# Redesigning a minibinder against RecX

The target is the regulatory protein RecX from Panacagrimonas.

Target sequence: MRAPRKSPDRRELTPADARASAMRILARREHSVSQLKRKLGQRGHSDQTSGEVIESLADSGLQSDTRFAETLARSRASQGYGPQRIRAELKEARIPDAEIRAAFEALECDFAQRAIEVRERKFGAMPAERGADSQKQYRFLASRGFESDQIRAALKGEPDE

Starting binder sequence: NEELILQVARIKAGAEKAYNDFKKEYEEGDGSEEAFKIFIEVEDAYDDTDLLLDEILEKLAAQ

Structure prediction before any mutation:
């Protein structure tokens, strides 16, 4: 009678395993608490273990929703996205409104000027012609998340106040 | 283990190229809200995949 060979003992996931995994995730880029908790869950860590580890990392400054929000806002603005898209992504990451406002203040981005640059890169430096061309450029900038006053400034080639 | 290391590195490079091609296609597209949400999900999935491949390479290099 053959007994199946028993597998080697397997170690269960520990809080040390969760911390090591979180550190590898954070080493690649900033993450919100919500994002990090989701990724630790995908790796098999319990909600309780993940929460305790993330709280410890936040207390030591290794995880920061504030740095995440500031870094994300800067990255998306440099990619040519407007404030509406940036706010939507930060809200999806569960960043509170006060921290979203702080991230925009820290960014100090002139989005009207940025919309001008994005329009010129897509359509060329000449101002939009009236009618259908202006509507096409408006829709493009709106899809990038720029606000109506920023788009209007971009179509005229100068920022509004 | 050198052959396995090479094969994993080729998978990693291929995934990077595929992601960069997707990102370029997305950036040249219309930027719809649906496309943007898909782009964010693909970006996150690629980031996780690349990390896991790095961990595999580290294990193979340690043998």
């Amino acid at each position: 009678m053959r007994a199946p060979r028993k597998s080697p003992d397997r170690r269960e996931l520990t809080p040390a395993d969760a911390r090591a995994s979180a550190m590898r995730i954070l080493a690649r880029r900033e993450h919100s608490v919500s994002q990090l908790k989701r990724k630790l869950g995908q790796r098999g860590h319990s909600d309780q273990t993940s929460g305790e580890v993330i709280e410890s990392l936040a207390d030591s400054g290794l995880q920061s929703d504030t740095r995440f929000a500031e870094t994300l806002a800067r990255s998306r603005a440099s990619q040519g996205y407007g404030p509406q898209r940036i706010r939507a992504e930060l809200k999806e990451a569960r960043i509170p409104d006060a921290e979203i406002r702080a991230a925009f203040e820290a960014l100090e981005c002139d989005f009207a000027q940025r919309a001008i640059e994005v329009r010129e890169r897509k359509f060329g430096a000449m101002p939009a012609e009236r009618g259908a061309d202006s509507q096409k450029q408006y829709r493009f900038l709106a899809s990038r998340g720029f606000e109506s006053d920023q788009i209007r400034a971009a179509l005229k080639g100068e920022p509004d106040e | 283990n050198e052959e396995l290391i090479l094969q994993v590195a080729r998978i990693k490079a291929g995934a990077e190229k595929a992601y960069n091609d997707f990102k370029k296609e997305y950036e040249e597209g219309d930027g719809s809200e649906e496309a943007f949400k898909i782009f964010i999900e693909v970006e996150d999935a690629y980031d996780d995949t690349d990390l896991l491949l790095d961990e595999i390479l580290e294990k193979l290099a340690a043998q």

All structures and outcomes here are computed predictions, and none has been checked by experiment.

## The binder's second helix

The first step combines F39Y and E43K in helix 2 of the starting design, our initial template. The binder's Phe39 makes no lasting contact with RecX, while its Glu43 forms a salt bridge with the target's Arg76. The predicted verdict on binding: worsened. The variant cannot be placed on the target with confidence. Putting a positive charge opposite an arginine is a likely cause, though the tyrosine may contribute.

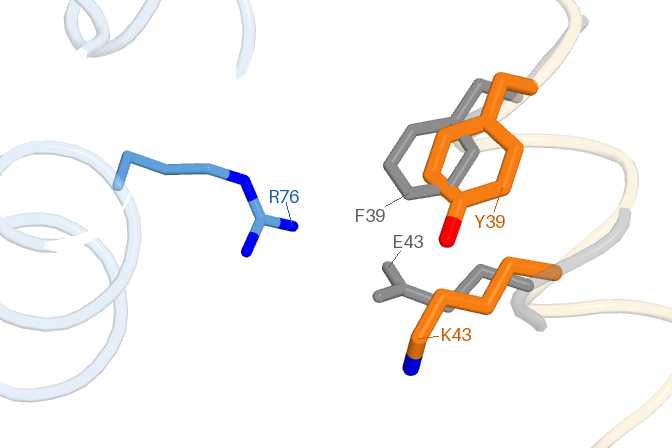
E43K and F39Y with the target's Arg76; close-ups show old side chains in gray, new ones in orange and target residues in blue. These views use one predicted model apiece and draw its polar contacts as dashes; the text follows the consensus of the predictions, so the two can differ.

Next come D48E and E55P. The binder's Asp48 rests against the target's Lys39, and its Glu55 lies along the target's Arg24, forming a salt bridge. The pair leaves a weaker predicted binder, with no dependable binding geometry. Proline removes the charge and tends to disrupt helices, making it the more obvious suspect.

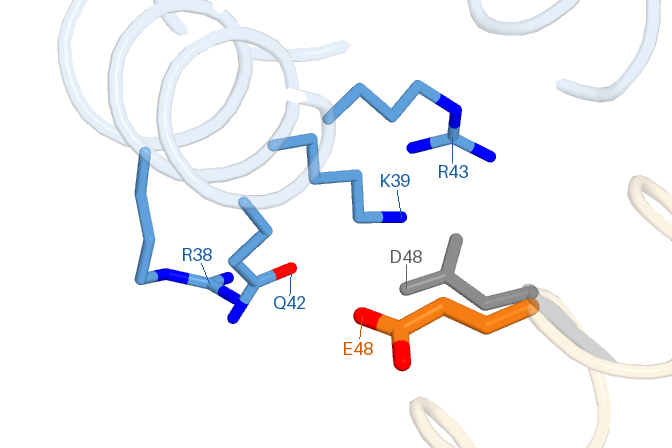
D48E overlaid on the template's pose, with the target's Arg38, Lys39, Gln42 and Arg43.

E43K returns, now with L51K. These replace the binder's Arg76 partner and the leucine that sits against the target's Ile25 and Arg28. The predicted effect on binding is unfavorable, and the docking is uncertain. Both lysines would face arginines, so repulsion is plausible at either site.

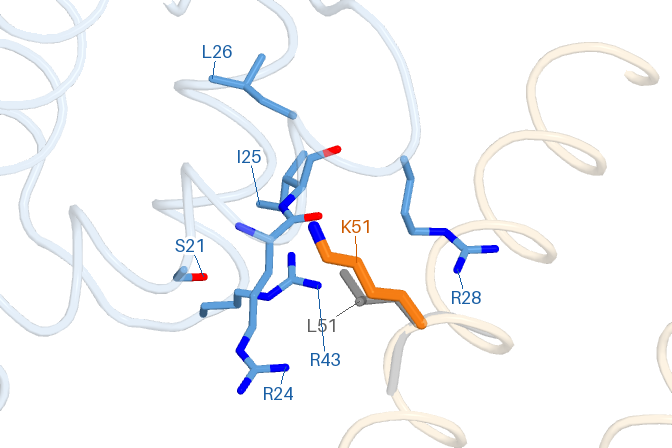
L51K overlaid on the template's pose, near the target's Arg24, Ile25 and Arg28.

L51Y changes that same leucine alone. Binding is predicted to worsen, and no convincing complex emerges. This time the loss belongs to position 51. Tyrosine's rigid, polar-tipped ring may fit poorly where leucine meets the target's Ile25 and the hydrocarbon stem of its Arg28.

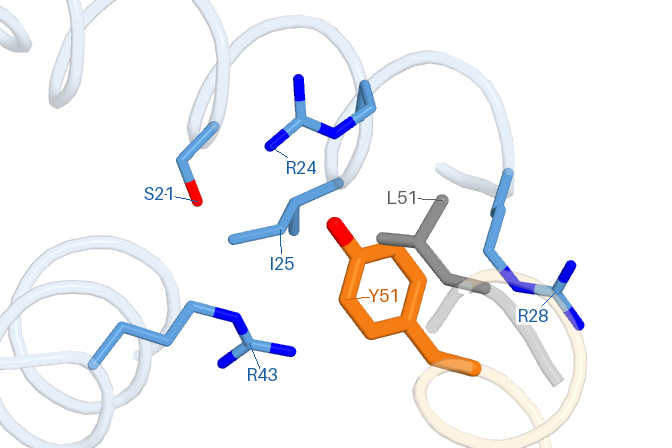
L51Y with the target's Arg24, Ile25, Arg28 and Arg43.

E43D shortens the binder's acid opposite the target's Arg76. It leaves a binder expected to be about equally good. Aspartate only grazes Arg76, which suggests that the salt bridge is dispensable, even if a positive charge here may be unwelcome. The template keeps Glu43.

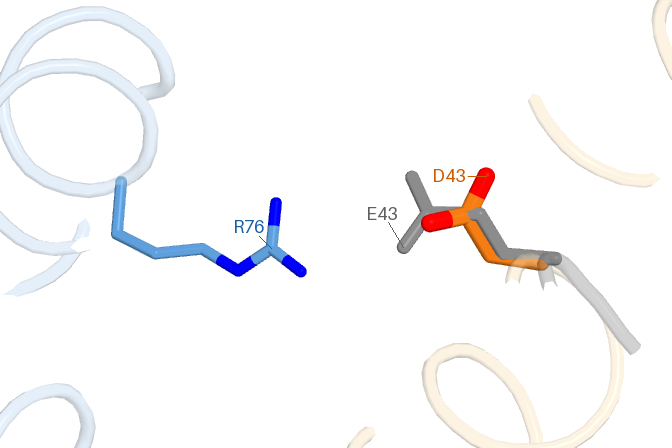
E43D with the target's Arg76.

## Opposite the target's Arg85 and Arg28

F36W and F39M replace two phenylalanines in helix 2. Phe36 leans on the target's Arg85, while Phe39 has no regular partner on RecX. The computed call on binding is favorable, and both replacements enter the template. Trp36 spreads across the target's Tyr81, Arg85 and Glu89, while Met39 stays out of the interface. The broader ring probably covers more surface, although an indirect contribution from methionine cannot be excluded.

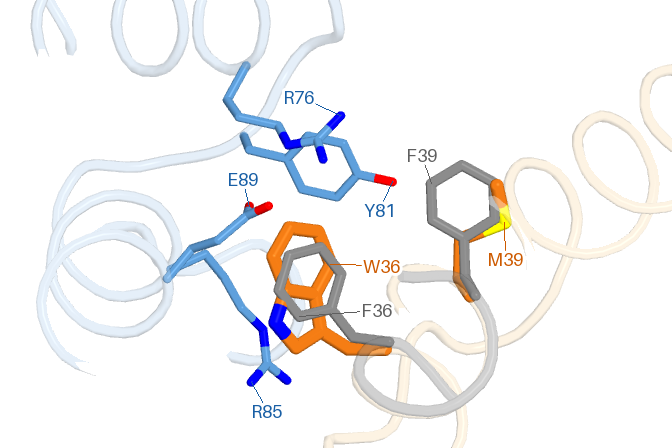
F36W and F39M with the target's Arg76, Tyr81, Arg85 and Glu89.

The next step pairs D47E with L52R. The binder's Asp47 forms salt bridges with the target's Arg28, Arg29 and Lys39, and its Leu52 makes no sustained contact. The predicted verdict: improved, so both are carried forward. Glu47 keeps only the Arg29 bridge, and the binder's Asp50 stops resting against Arg28. The new Arg52 lies against the target's Arg43 despite their like charges. Arginines can stack, but these contacts do not readily explain the gain.

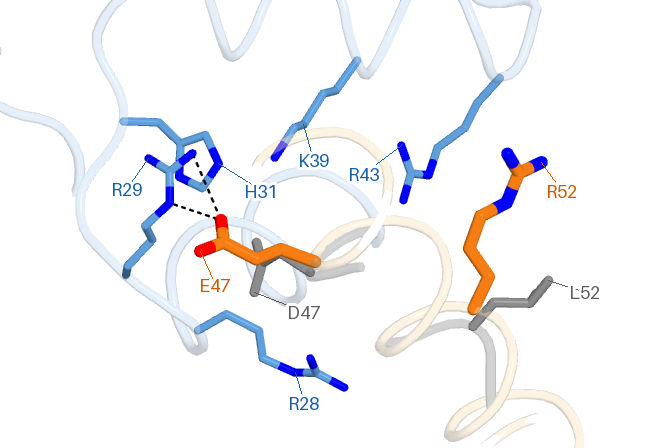
D47E and L52R with the target's Arg28, Arg29, Lys39 and Arg43.

K37E changes a binder lysine with no stable target contact, while E47F replaces the glutamate paired with the target's Arg29. Together they leave a far weaker predicted binder whose placement is unresolved. Losing an acid among so many basic residues is a plausible cause, though the two effects cannot be separated.

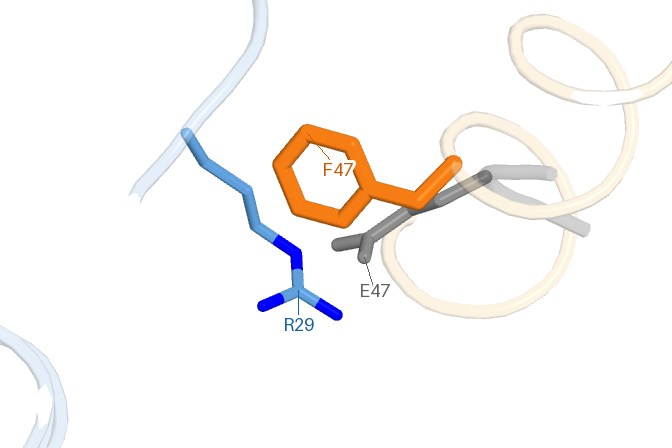
E47F with the target's Arg29.

E33A and L51I follow. The binder's Glu33 just brushes the target's Arg85, and its Leu51 now rests on Arg24, Ile25 and Arg28. The modelled effect on binding is unfavorable. Ala33 still brushes Arg85, while Ile51 keeps Ile25 and Arg28 but loses Arg24. Isoleucine branches closer to the backbone and may fit less well, and removing the acid at 33 could also matter.

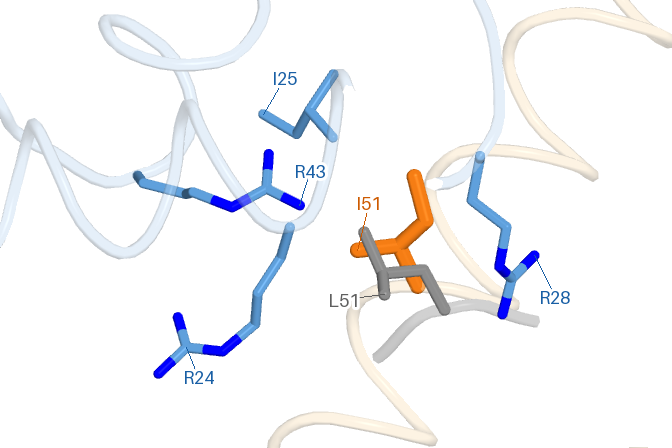
L51I with the target's Arg24, Ile25, Arg28 and Arg43.

K37M and L51R revisit the binder's noncontacting lysine and its leucine over the target's Ile25. Predicted binding is much worse, with no reliable arrangement of the two proteins. Arginine would bring positive charge between the target's Arg24 and Arg28 and give up leucine's fit, though K37M may share the blame.

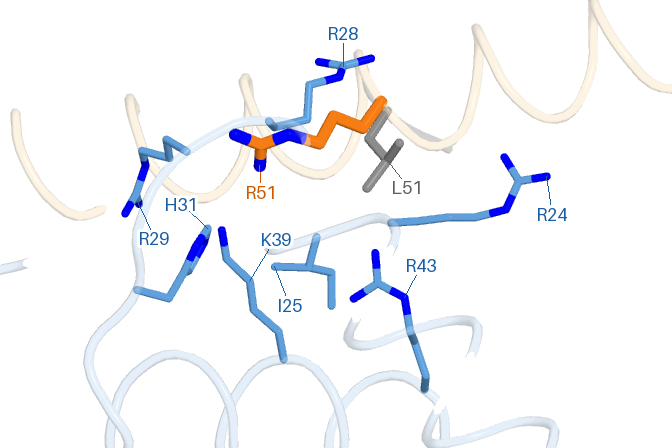
L51R overlaid on the template's pose, near the target's Arg24, Ile25, Arg28 and Arg29.

D44Y and E55N remove two binder acids. Asp44 forms salt bridges with the target's Arg29, Arg38 and Lys39, and Glu55 pairs with its Arg24. The result is a weaker predicted binder. Tyr44 hydrogen bonds to the target's Glu89 instead, and Asn55 hardly reaches Arg24. The binder's Glu47 settles against Arg29 and its Glu43 no longer crowds Glu89, but that apparently cannot repay the lost charge pairing.

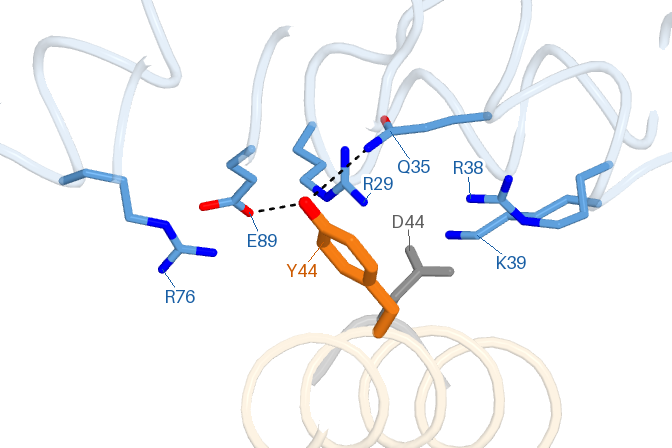
D44Y with the target's Arg29, Arg38, Lys39 and Glu89.

W36R comes with D54E. In this template, the binder's Trp36 covers the target's Arg85, Ala88 and Glu89, and its Asp54 pairs with Arg28. The predicted call is strongly unfavorable, and the model finds no trustworthy fit. Trading a broad ring for a positive side chain beside Arg85 looks more disruptive than lengthening an acid, but neither is tested alone.

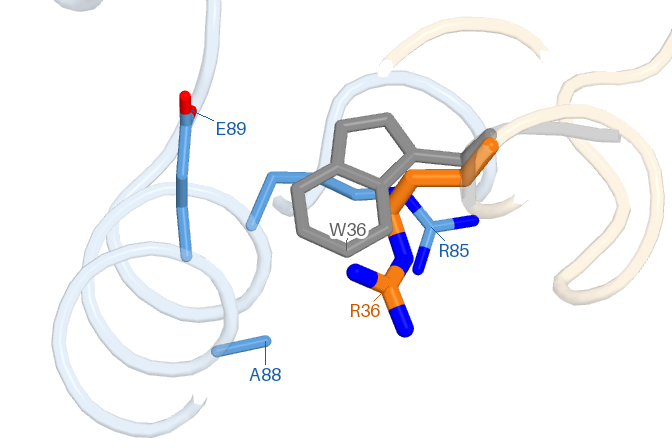
W36R overlaid on the template's pose, with the target's Arg85, Ala88 and Glu89.

## Helix 1, the loop and their neighbors in helix 2

Y26F alters a helix 1 tyrosine that skims the target's Tyr81, and R52Y replaces the binder arginine lying against the target's Arg43. The predicted binding verdict: worsened. Phe26 sits against Tyr81, and Tyr52 both rests on Arg43 and hydrogen bonds to it. The binder's Asp48 switches its salt bridge from Arg43 to Lys39, while its Glu55 picks up Arg43. These contacts look reasonable and leave the decline unexplained.

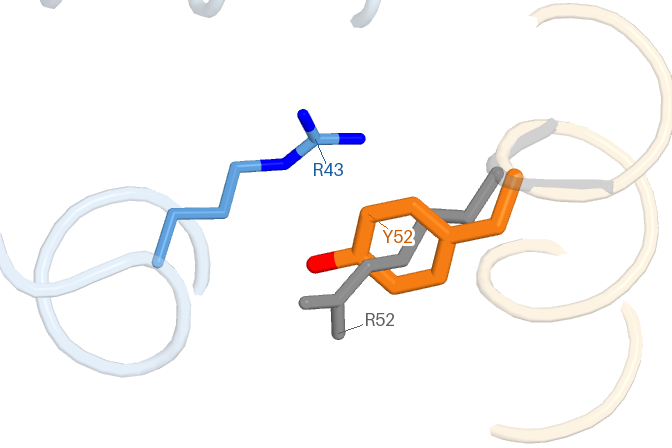
R52Y with the target's Arg43.

D44P and L51A replace the binder's aspartate among the target's Arg29, Arg38 and Lys39, and its leucine against Arg24, Ile25 and Arg28. They leave a much weaker predicted binder with no settled position on RecX. Either could be responsible: proline removes charge and strains the helix, while alanine is probably too small to fill leucine's place.

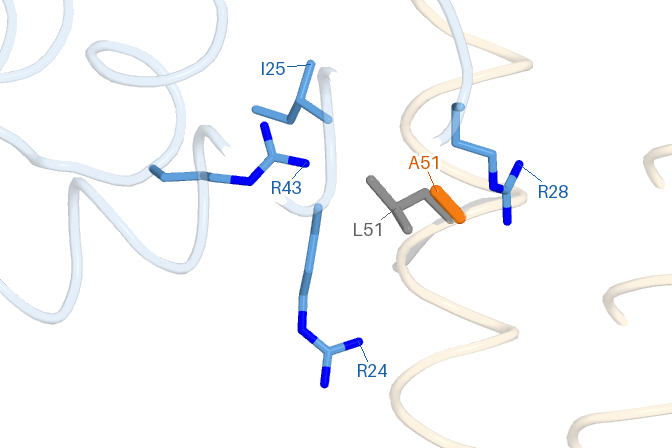
L51A overlaid on the template's pose, with the target's Arg24, Ile25, Arg28 and Arg43.

E27W and D48I are next. Glu27, in the binder's helix 1, lightly touches the target's Lys122 and Arg144. Its Asp48 rests on the target's Lys39 and forms a salt bridge with Arg43. The computed effect on binding is very unfavorable, and how the variant would dock is unclear. Both replacements put hydrophobic groups where acids faced basic residues, likely weakening the attraction.

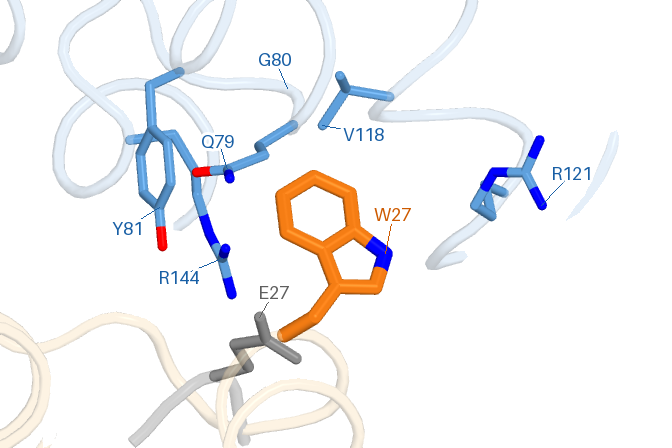
E27W with the target's Tyr81, Arg121 and Arg144.

G31T changes the binder's loop glycine, whose backbone hydrogen bonds to the target's Arg85. Binding is predicted to worsen. The hydrogen bond survives, so the contacts offer no explanation. Glycine may allow a turn that is harder for branched threonine to adopt.

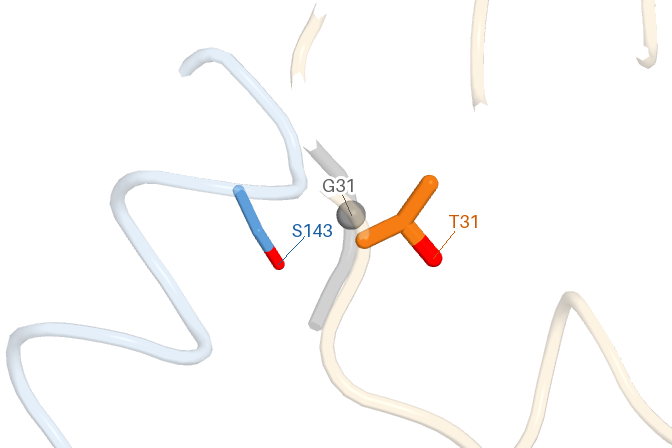
G31T with the target's Ser143.

## Charged positions along the helices

E2K changes a helix 1 glutamate with no persistent target contact, and E33D shortens the binder acid that brushes the target's Arg85. The pair makes a stronger predicted binder, and both join the template. Lys2 remains uninvolved, while Asp33 forms a salt bridge with Arg85. The shorter side chain probably positions its charge better, though the pairing prevents assigning it sole credit.

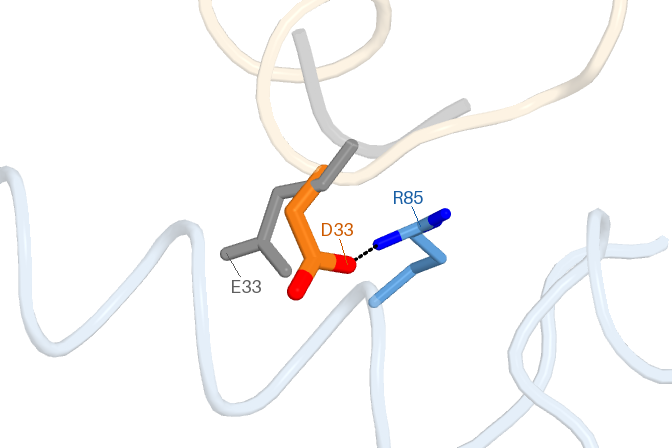
E33D with the target's Arg85.

D48Q and R52W replace two binder residues that meet the target's Arg43, Asp48 through a salt bridge and Arg52 by lying against it. The predicted call is strongly unfavorable. Gln48 stays on the target's Lys39 and hydrogen bonds to Gln42, but neither new residue holds Arg43, and the binder's Asp44 loses its bridge to Arg29. Around the loop, the binder gains hydrogen bonds to Arg85 and Ser143, and Trp36 shifts from Tyr81 toward Ala88. The lost salt bridges probably outweigh those gains.

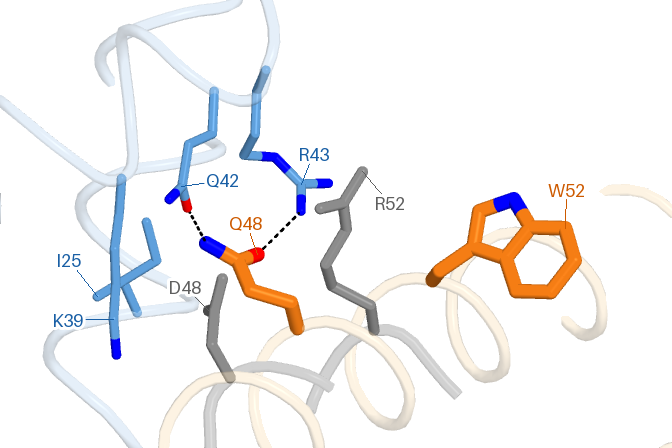
D48Q and R52W with the target's Ile25, Lys39, Gln42 and Arg43.

E41R reverses the charge of a binder glutamate that sits close to the target's Glu92. The predicted verdict on binding: improved, and the replacement is kept. Arg41 forms a salt bridge with Glu92, plausibly turning repulsion into attraction. Nearby, the binder's Ile40 now meets Glu92, and its Trp36 reaches Arg76 and hydrogen bonds to the backbone of Arg85.

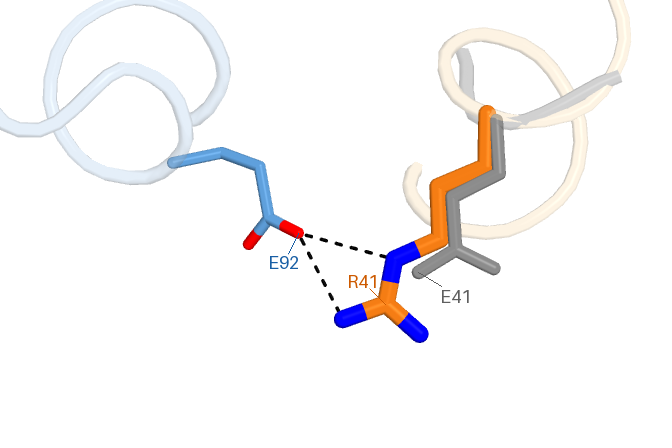
E41R with the target's Glu92.

## What RecX wants from a binder

The best design carries E2K, E33D, F36W, F39M, E41R, D47E and L52R. It is predicted to bind far better than the starting design, with a confidently modelled interface.

Final binder sequence: NKELILQVARIKAGAEKAYNDFKKEYEEGDGSDEAWKIMIRVEDAYEDTDLRLDEILEKLAAQ

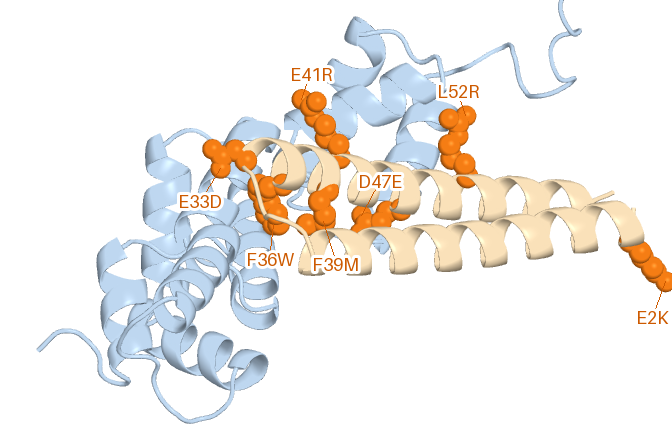
The whole final complex, with the target in pale blue, the binder in pale orange and side chains that differ from the start as orange spheres.

The predictions favor a helix that presents acids to this largely basic surface. The binder's Asp44 and Glu47 face the target's Arg29, with Asp44 also reaching Arg38 and Lys39. Asp33 pairs with the target's Arg85, Asp48 with Arg43, Asp50 and Asp54 with Arg28, and Glu55 with Arg24. Either acid seems to serve at binder position 43. Charge should be matched locally, however: opposite the target's Glu92, position 41 does better with arginine. Arginine is also favored at 52, for less clear reasons.

Among these charges, the predictions favor tryptophan at binder position 36, spread over the target's Arg76, Tyr81, Arg85 and Glu89, with Ile40 alongside. Leucine suits position 51 over the target's Ile25, where every variant with another residue fares worse. Glycine is preferred to threonine at loop position 31.

The modelled results argue against positive charges at binder positions 36, 43 and 51, prolines in helix 2, and uncharged replacements for the acids at 44, 47, 48 and 55. Most of those warnings come from paired replacements, so they are firmer as a pattern than for any single residue.